Designing a nanobody against a Bacillus cereus group-specific protein

A helical glutamine, its amide able to both donate and accept hydrogen bonds, marks this site on the group-specific protein of Bacillus cereus. Every structure and effect on binding described here comes from computation rather than experiment.

The target sequence is: MNKSLSDSSNQLLQEIDRKMSIIESMLILRYISGYVPIEEAYEVHQMLLEVFQLLLMLQHESKMASLAKGLSLQLQTIQEAYTRIIR

The starting nanobody is: QVQLQESGGGLVQAGDSLRLSCAASGRTFGIKQVGWFRQAPGKEREFVAGIFWLGDNTHYADFVKGRFTISRDNVKNTVYLQMNSLKPEDTAVYYCAASKKWVFFGGPDDIAYWGQGTQVTVSS

Structure prediction before any mutation:
């Protein structure tokens, strides 16, 4: 916990971490199978949008802006990897 | 387990540059990022810079923006911290750290593995 951040900001960081871990786990599973069901592709897309929204909220704190930008780029990298599986 | 070994610390003068290295060995499965923290006497460890394991995206603490660059050599499993325009305020023990979390938000509790630390001393 970062004591220089508000409780809501720390909760936001924890939620982002949890969602990114879920997305990564789904990517690994589908990389192995070589296939993504259409329903899952939709769910992953919605979850990616949710994380991008959370990152926008994080950017409002100046000391978190660099981290939020880095995570946004990382999420794009994950999204691109997932898209290559789907086609 | 992951083992982290730092090198490259030393005594330099204000304005000098220094390059720290962190060699990673062992099982890196689950590592999301590797980075650097520092600790000056009487202070808590503070985040300096991080690089994500997948895609090599980077992020920095506000105080080092523009002066430090983190990078990685995937062949050598080594992470570097290039520190330019060093100031006496940069004097600290620098620790390599590896995290299993995507978000660093508070300090050492989020770090799975620590190196032993390397001393950087910047004289005026």
């Amino acid at each position: 916990m970062n004591k220089s951040l508000s409780d809501s900001s720390n909760q936001l960081l924890q939620e982002i971490d949890r969602k990114m871990s879920i997305i990564e786990s789904m990517l690994i599973l589908r990389y192995i199978s070589g296939y993504v069901p259409i329903e899952e592709a939709y769910e992953v897309h919605q979850m990616l949008l949710e994380v991008f929204q959370l990152l926008l909220m994080l950017q409002h704190e100046s000391k978190m802006a660099s981290l939020a930008k880095g995570l946004s780029l990382q999420l794009q990298t994950i999204q691109e990897a997932y898209t290559r599986i789907i086609r | 387990q992951v083992q982290l070994q730092e090198s490259g610390g030393g005594l330099v003068q204000a304005g000098d540059s220094l390059r720290l290295s962190c060699a990673a060995s062992g099982r890196t499965f689950g590592i999301k990022q590797v980075g650097w923290f520092r600790q000056a006497p009487g202070k808590e460890r503070e985040f300096v810079a991080g690089i994500f394991w997948l895609g090599d995206n980077t992020h920095y603490a506000d105080f080092v923006k523009g002066r430090f660059t983190i990078s990685r050599d995937n062949v050598k499993n080594t992470v570097y911290l290039q520190m330019n325009s060093l100031k006496p305020e940069d004097t600290a023990v620098y620790y390599c750290a590896a995290s299993k979390k995507w978000v660093f938000f508070g300090g050492p509790d989020d770090i799975a593995y620590w190196g032993q630390g390397t001393q950087v001393t910047v004289s005026s």

Numbering runs sequentially along each chain, without an antibody scheme. The target's glutamine, Gln74, meets the binder's CDR2 loop and Trp102 of CDR3. Nearby on the target lie the acidic Asp17 and Glu24 and the hydrophobic Leu13, Leu67 and Leu71. Each round makes swaps in the binder and is compared with the baseline, the best design so far.

Would swapping Val103 to Ile and Phe105 to Pro make CDR3 bind better or worse in the model? Better, so both swaps enter the baseline. Val103 touches the target's Leu13, Asp17 and Leu71, whereas isoleucine lies against Leu13 and Leu67. Proline gives up phenylalanine's contact with Leu13. A larger aliphatic group may suit these leucines, and proline may stiffen the loop, but their contributions cannot be separated.

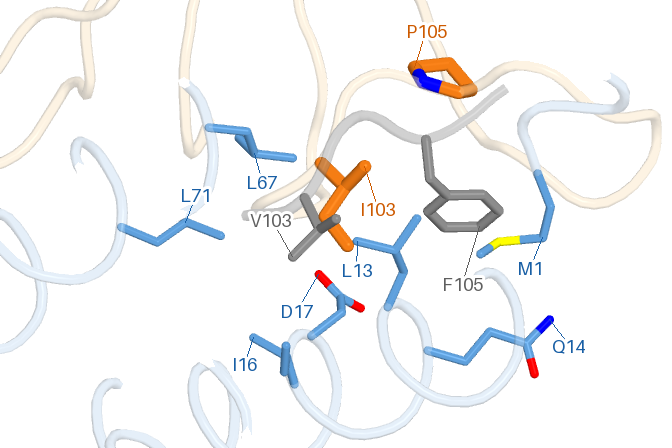
Val103 to Ile and Phe105 to Pro near target Leu13 and Leu67, with old side chains gray, new ones orange and target residues blue. Here and below, any dashes link polar atoms that lie close in one sampled model; only those that persist from model to model count as bonds in the text.

How would Asn57 to Asp, in CDR2, change the predicted interaction? It would weaken it greatly. Asn57 hydrogen-bonds to the target's Gln74, Thr77 and Leu73 backbone, while the variant has no reliable pose. Aspartate is similar in shape but charged and unable to donate hydrogen bonds, which probably unsettles this network.

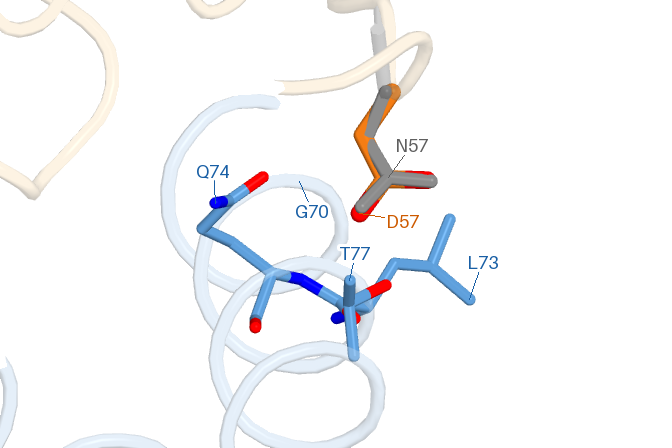
Asn57 to Asp, overlaid on the baseline's pose, beside target Leu73, Gln74 and Thr77.

Do Asn57 to Ser and Trp102 to Tyr compromise predicted binding? Yes, severely. The shorter serine still reaches the target's Gln74 but loses the hydrogen bonds to Thr77 and Leu73. Tyrosine in CDR3 gains a hydrogen bond to Glu24 and touches Leu71, yet loses tryptophan's bond to Ser21 and its packing against Asp17 and Ile78. Either smaller side chain could be responsible.

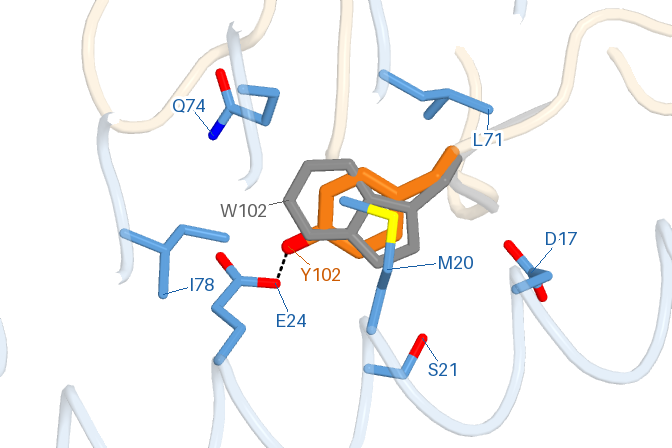
Trp102 to Tyr among target Asp17, Met20, Ser21, Glu24 and Gln74.

With Ile103 to Leu and Asp110 to Asn in CDR3, is predicted binding better or worse? Worse than the baseline. Leucine, branching farther from the backbone, keeps the target's Leu13 but misses Leu67. Asparagine drops the hydrogen bond that aspartate makes to the Met1 backbone. Both losses may matter.

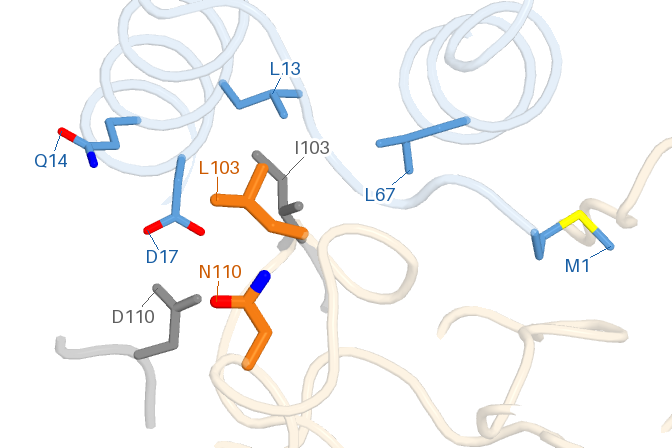
Ile103 to Leu and Asp110 to Asn near target Met1, Leu13 and Leu67.

What would Lys32 to Arg and Asn57 to Val do to the modelled interaction? They would weaken it. Arginine preserves CDR1's salt bridge to the target's Glu24. Valine rests against Leu73 and Gln74, but its side chain cannot hydrogen-bond, making it the likelier culprit. The binder's Trp102 also loses touch with Ile78.

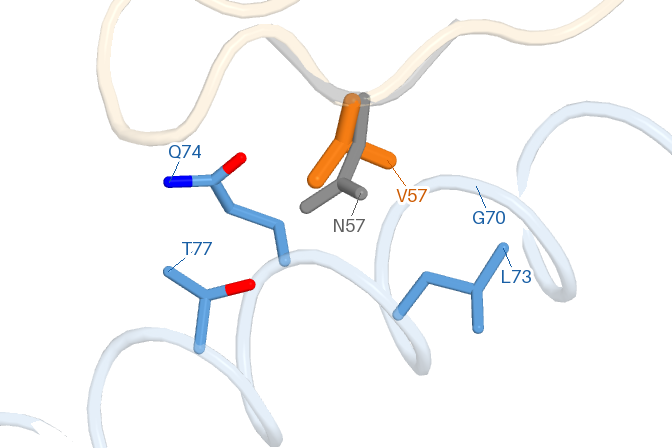
Asn57 to Val beside target Leu73, Gln74 and Thr77.

Is predicted binding compromised by Phe52 to Tyr and Ile103 to Ala? Yes, badly, and no dependable pose emerges. Phe52 in CDR2 lies over the target's Gly70, Leu71 and Gln74, where an added hydroxyl may fit poorly. Alanine removes most of the side chain that meets Leu13 and Leu67.

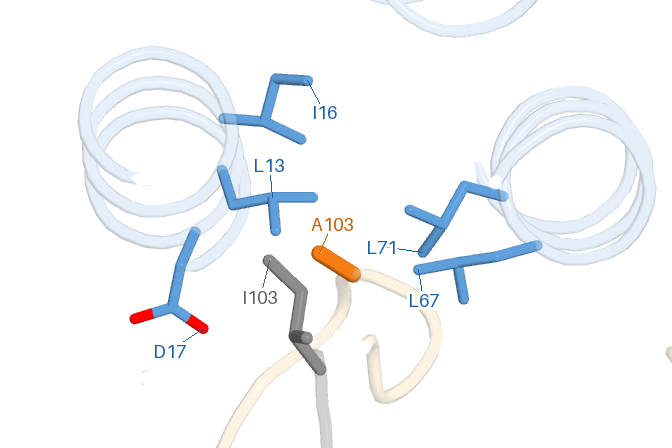
Ile103 to Ala, overlaid on the baseline's pose, near target Leu13 and Leu67.

Would the Gly106 to Tyr variant be expected to bind better or worse? Far better, and it becomes the baseline. This CDR3 glycine offers only a backbone hydrogen bond to the target's Met1. Tyrosine instead nestles among Asn2, Leu5, Leu13, Met64 and Leu67 and hydrogen-bonds to the Lys63 backbone. Its ring seems to fill a largely hydrophobic space while its hydroxyl finds a polar partner. The binder's Trp102 and Ile103 also gain packing against Ser21 and Asp17, respectively.

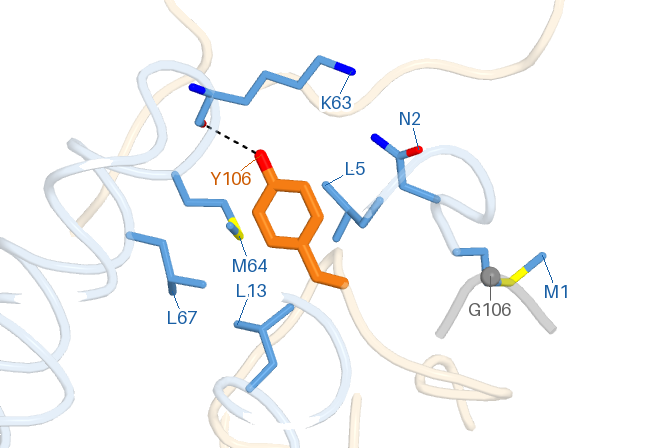
Gly106 to Tyr, with the old binder overlaid on the new pose, among target Leu5, Leu13, Lys63, Met64 and Leu67.

How would Lys101 to Leu, in CDR3, affect the computed interaction? It likely would not change it, so the baseline stays. Lysine forms a salt bridge with the target's Asp17, which leucine only grazes. The bridge apparently adds little, as often happens when water competes for the charges.

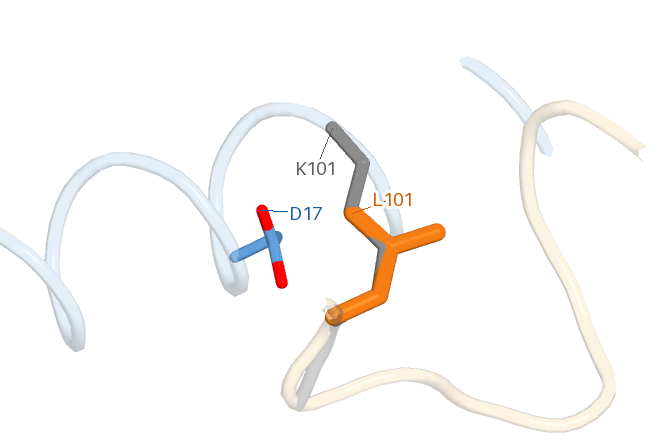
Lys101 to Leu beside target Asp17.

Do the CDR2 swaps Phe52 to Met and His59 to Leu harm predicted binding? Yes, greatly, leaving the pose uncertain. Phe52 covers the target's Gly70 and Leu71, and His59 lies against Ser66 and Leu67. Flat rings may fit this helix face better than aliphatic chains do, though neither swap is isolated.

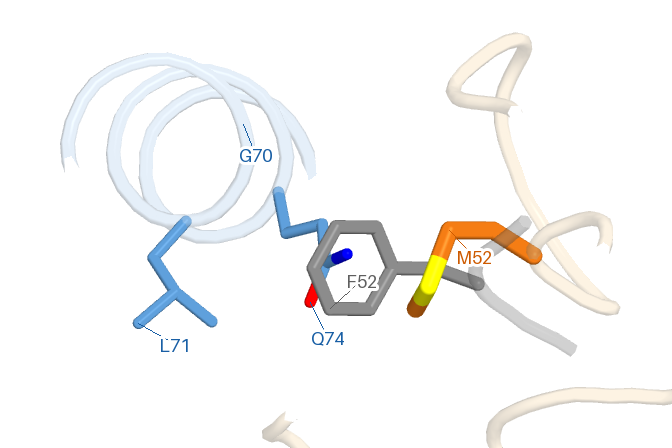
Phe52 to Met beside target Gly70, Leu71 and Gln74.

Does His59 to Met alone make modelled binding better or worse? Far worse. Methionine keeps the target's Leu67 but trades Ser66 for Gly70. Over in CDR3, Pro105 gains Leu67, while Lys101 loses its salt bridge and Trp102 its packing against Ser21. These distant changes suggest that histidine helps seat the whole binder.

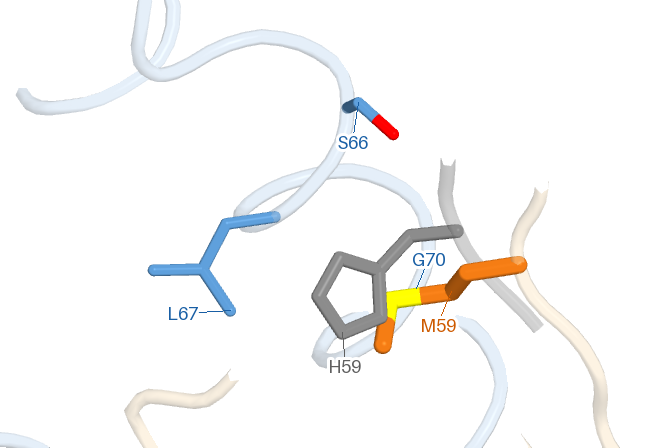
His59 to Met beside target Ser66, Leu67 and Gly70.

How would Leu54 to Arg with Lys101 to Leu alter the predicted interaction? They would strengthen it, and both join the baseline. Arginine in CDR2 retains the backbone hydrogen bond to the target's Gln74 and adds a salt bridge to Glu24. Leu101 touches Asp17 without pairing charges, and the binder's Asn57 loses its bond to the Leu73 backbone. Since Lys101 to Leu alone makes little difference, arginine probably supplies the gain.

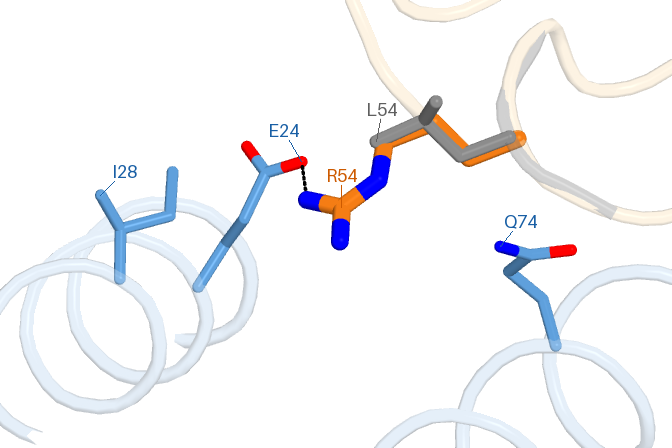
Leu54 to Arg near target Glu24, Ile28 and Gln74.

Do Phe52 to His and Trp102 to Ile compromise computed binding? Yes, heavily, and the model cannot place the binder with confidence. Histidine brings polarity to the ring facing the target's Leu71. Isoleucine can neither match tryptophan's spread from Asp17 and Met20 to Gln74 nor hydrogen-bond to Ser21 through its side chain. Either change could be costly.

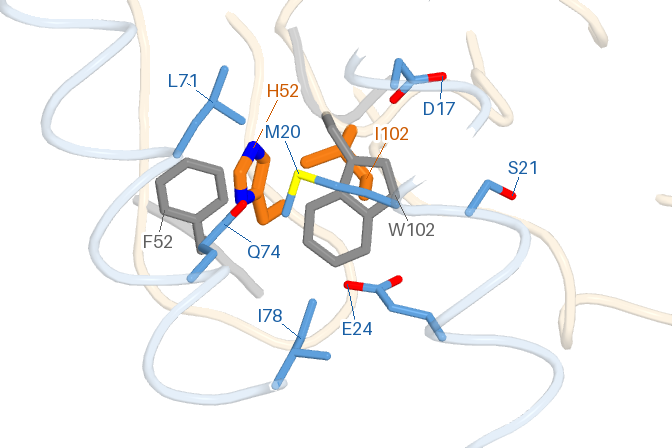
Trp102 to Ile and Phe52 to His near target Met20, Ser21, Leu71 and Gln74.

Would a variant with Phe52 to Met and Arg54 to Tyr be predicted to bind better or worse? Far worse, with no trustworthy pose. Methionine removes the ring over the target's Gly70, and tyrosine lacks the charge that pairs with Glu24. Uncharged leucine is tolerated at 54 in earlier designs, so lost charge alone seems an incomplete explanation.

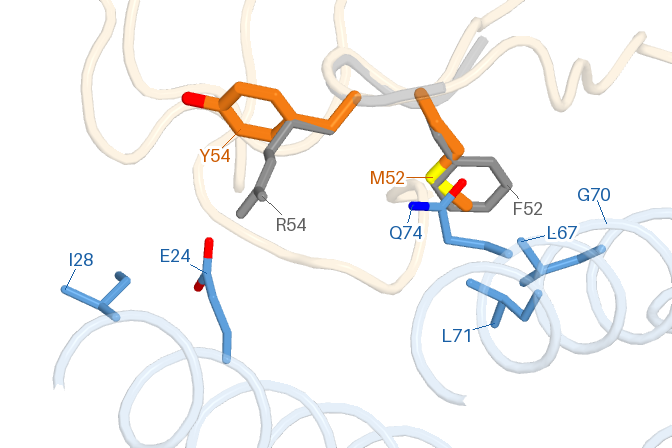
Phe52 to Met and Arg54 to Tyr near target Glu24, Gly70, Leu71 and Gln74.

What would Phe52 to Tyr and Asn57 to Ser do to the expected interaction? They would weaken it sharply. Tyrosine keeps the target's Gly70 and Gln74 but loses Leu71. Serine merely brushes Gly70 and Leu73, without asparagine's hydrogen bond to Gln74. The binder's Arg54 also loses its salt bridge and His59 its packing, as though CDR2 has shifted as a unit.

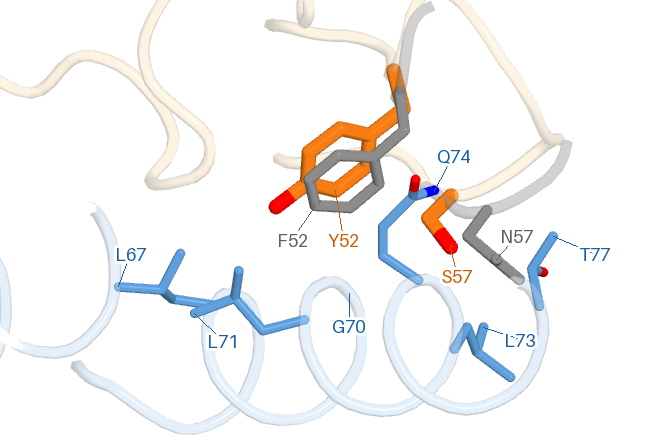
Phe52 to Tyr and Asn57 to Ser beside target Gly70, Leu71, Leu73 and Gln74.

Does modelled binding suffer from Arg54 to Leu and Tyr106 to Arg? Yes, greatly, and the pose is unresolved. Leucine forfeits the bridge to the target's Glu24, though earlier baselines manage without it. Suspicion therefore falls more on Arg106, which would put a charge among Leu5, Leu13, Met64 and Leu67.

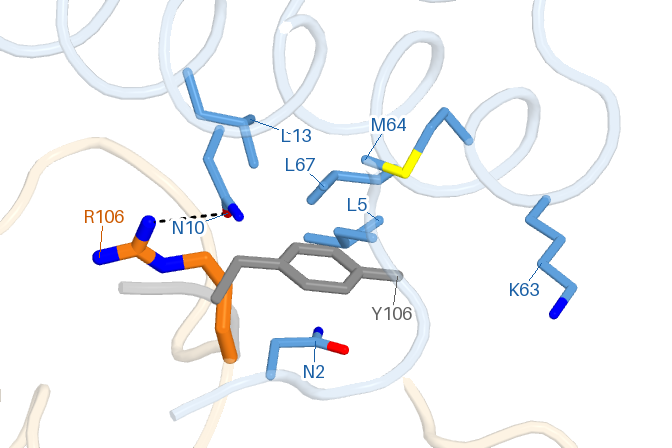
Tyr106 to Arg among target Leu5, Leu13, Met64 and Leu67.

With Phe52 to Ala and Tyr106 to Phe, is computed binding better or worse? Far worse, again without a credible pose. Alanine strips away the ring against the target's Gly70, Leu71 and Gln74. Phenylalanine keeps a ring at 106 but lacks the hydroxyl for the Lys63 backbone. The pairing leaves that hydroxyl's value unknown.

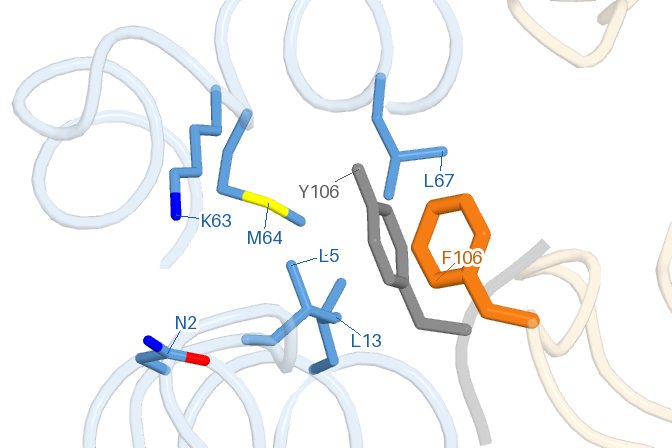
Tyr106 to Phe near target Leu13, Lys63, Met64 and Leu67.

The best design carries Leu54 to Arg, Lys101 to Leu, Val103 to Ile, Phe105 to Pro and Gly106 to Tyr. It is predicted to bind far better than the starting nanobody, with a confidently modelled interface.

Its sequence is: QVQLQESGGGLVQAGDSLRLSCAASGRTFGIKQVGWFRQAPGKEREFVAGIFWRGDNTHYADFVKGRFTISRDNVKNTVYLQMNSLKPEDTAVYYCAASKLWIFPYGPDDIAYWGQGTQVTVSS

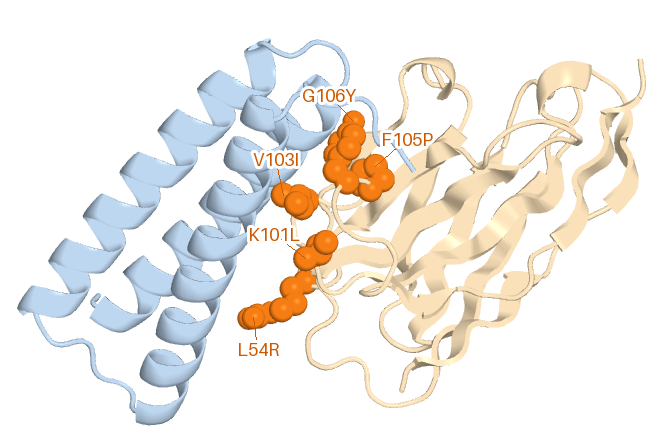
The final complex, with the target pale blue, the binder pale orange and side chains that differ from the start as orange spheres.

The predictions favor a binder that covers the target's hydrophobic patches and satisfies the polar groups beside them. In CDR3, that means tyrosine at 106 among Leu5, Leu13, Met64 and Leu67, isoleucine at 103 against Leu13, and tryptophan at 102 spanning Met20, Ser21 and Gln74. In CDR2, it means phenylalanine at 52 over Gly70 and Leu71, asparagine at 57 bonding to Gln74, and histidine at 59 against Ser66 and Leu67. The target's Glu24 suits positive partners, here Lys32 and Arg54, whereas position 101, beside Asp17, needs no charge.

The clearest swaps to avoid are aspartate at 57 and methionine at 59. Replacing Phe52 or Trp102, shrinking Ile103 or putting a charge at 106 also looks unfavorable, although that evidence comes only from paired swaps.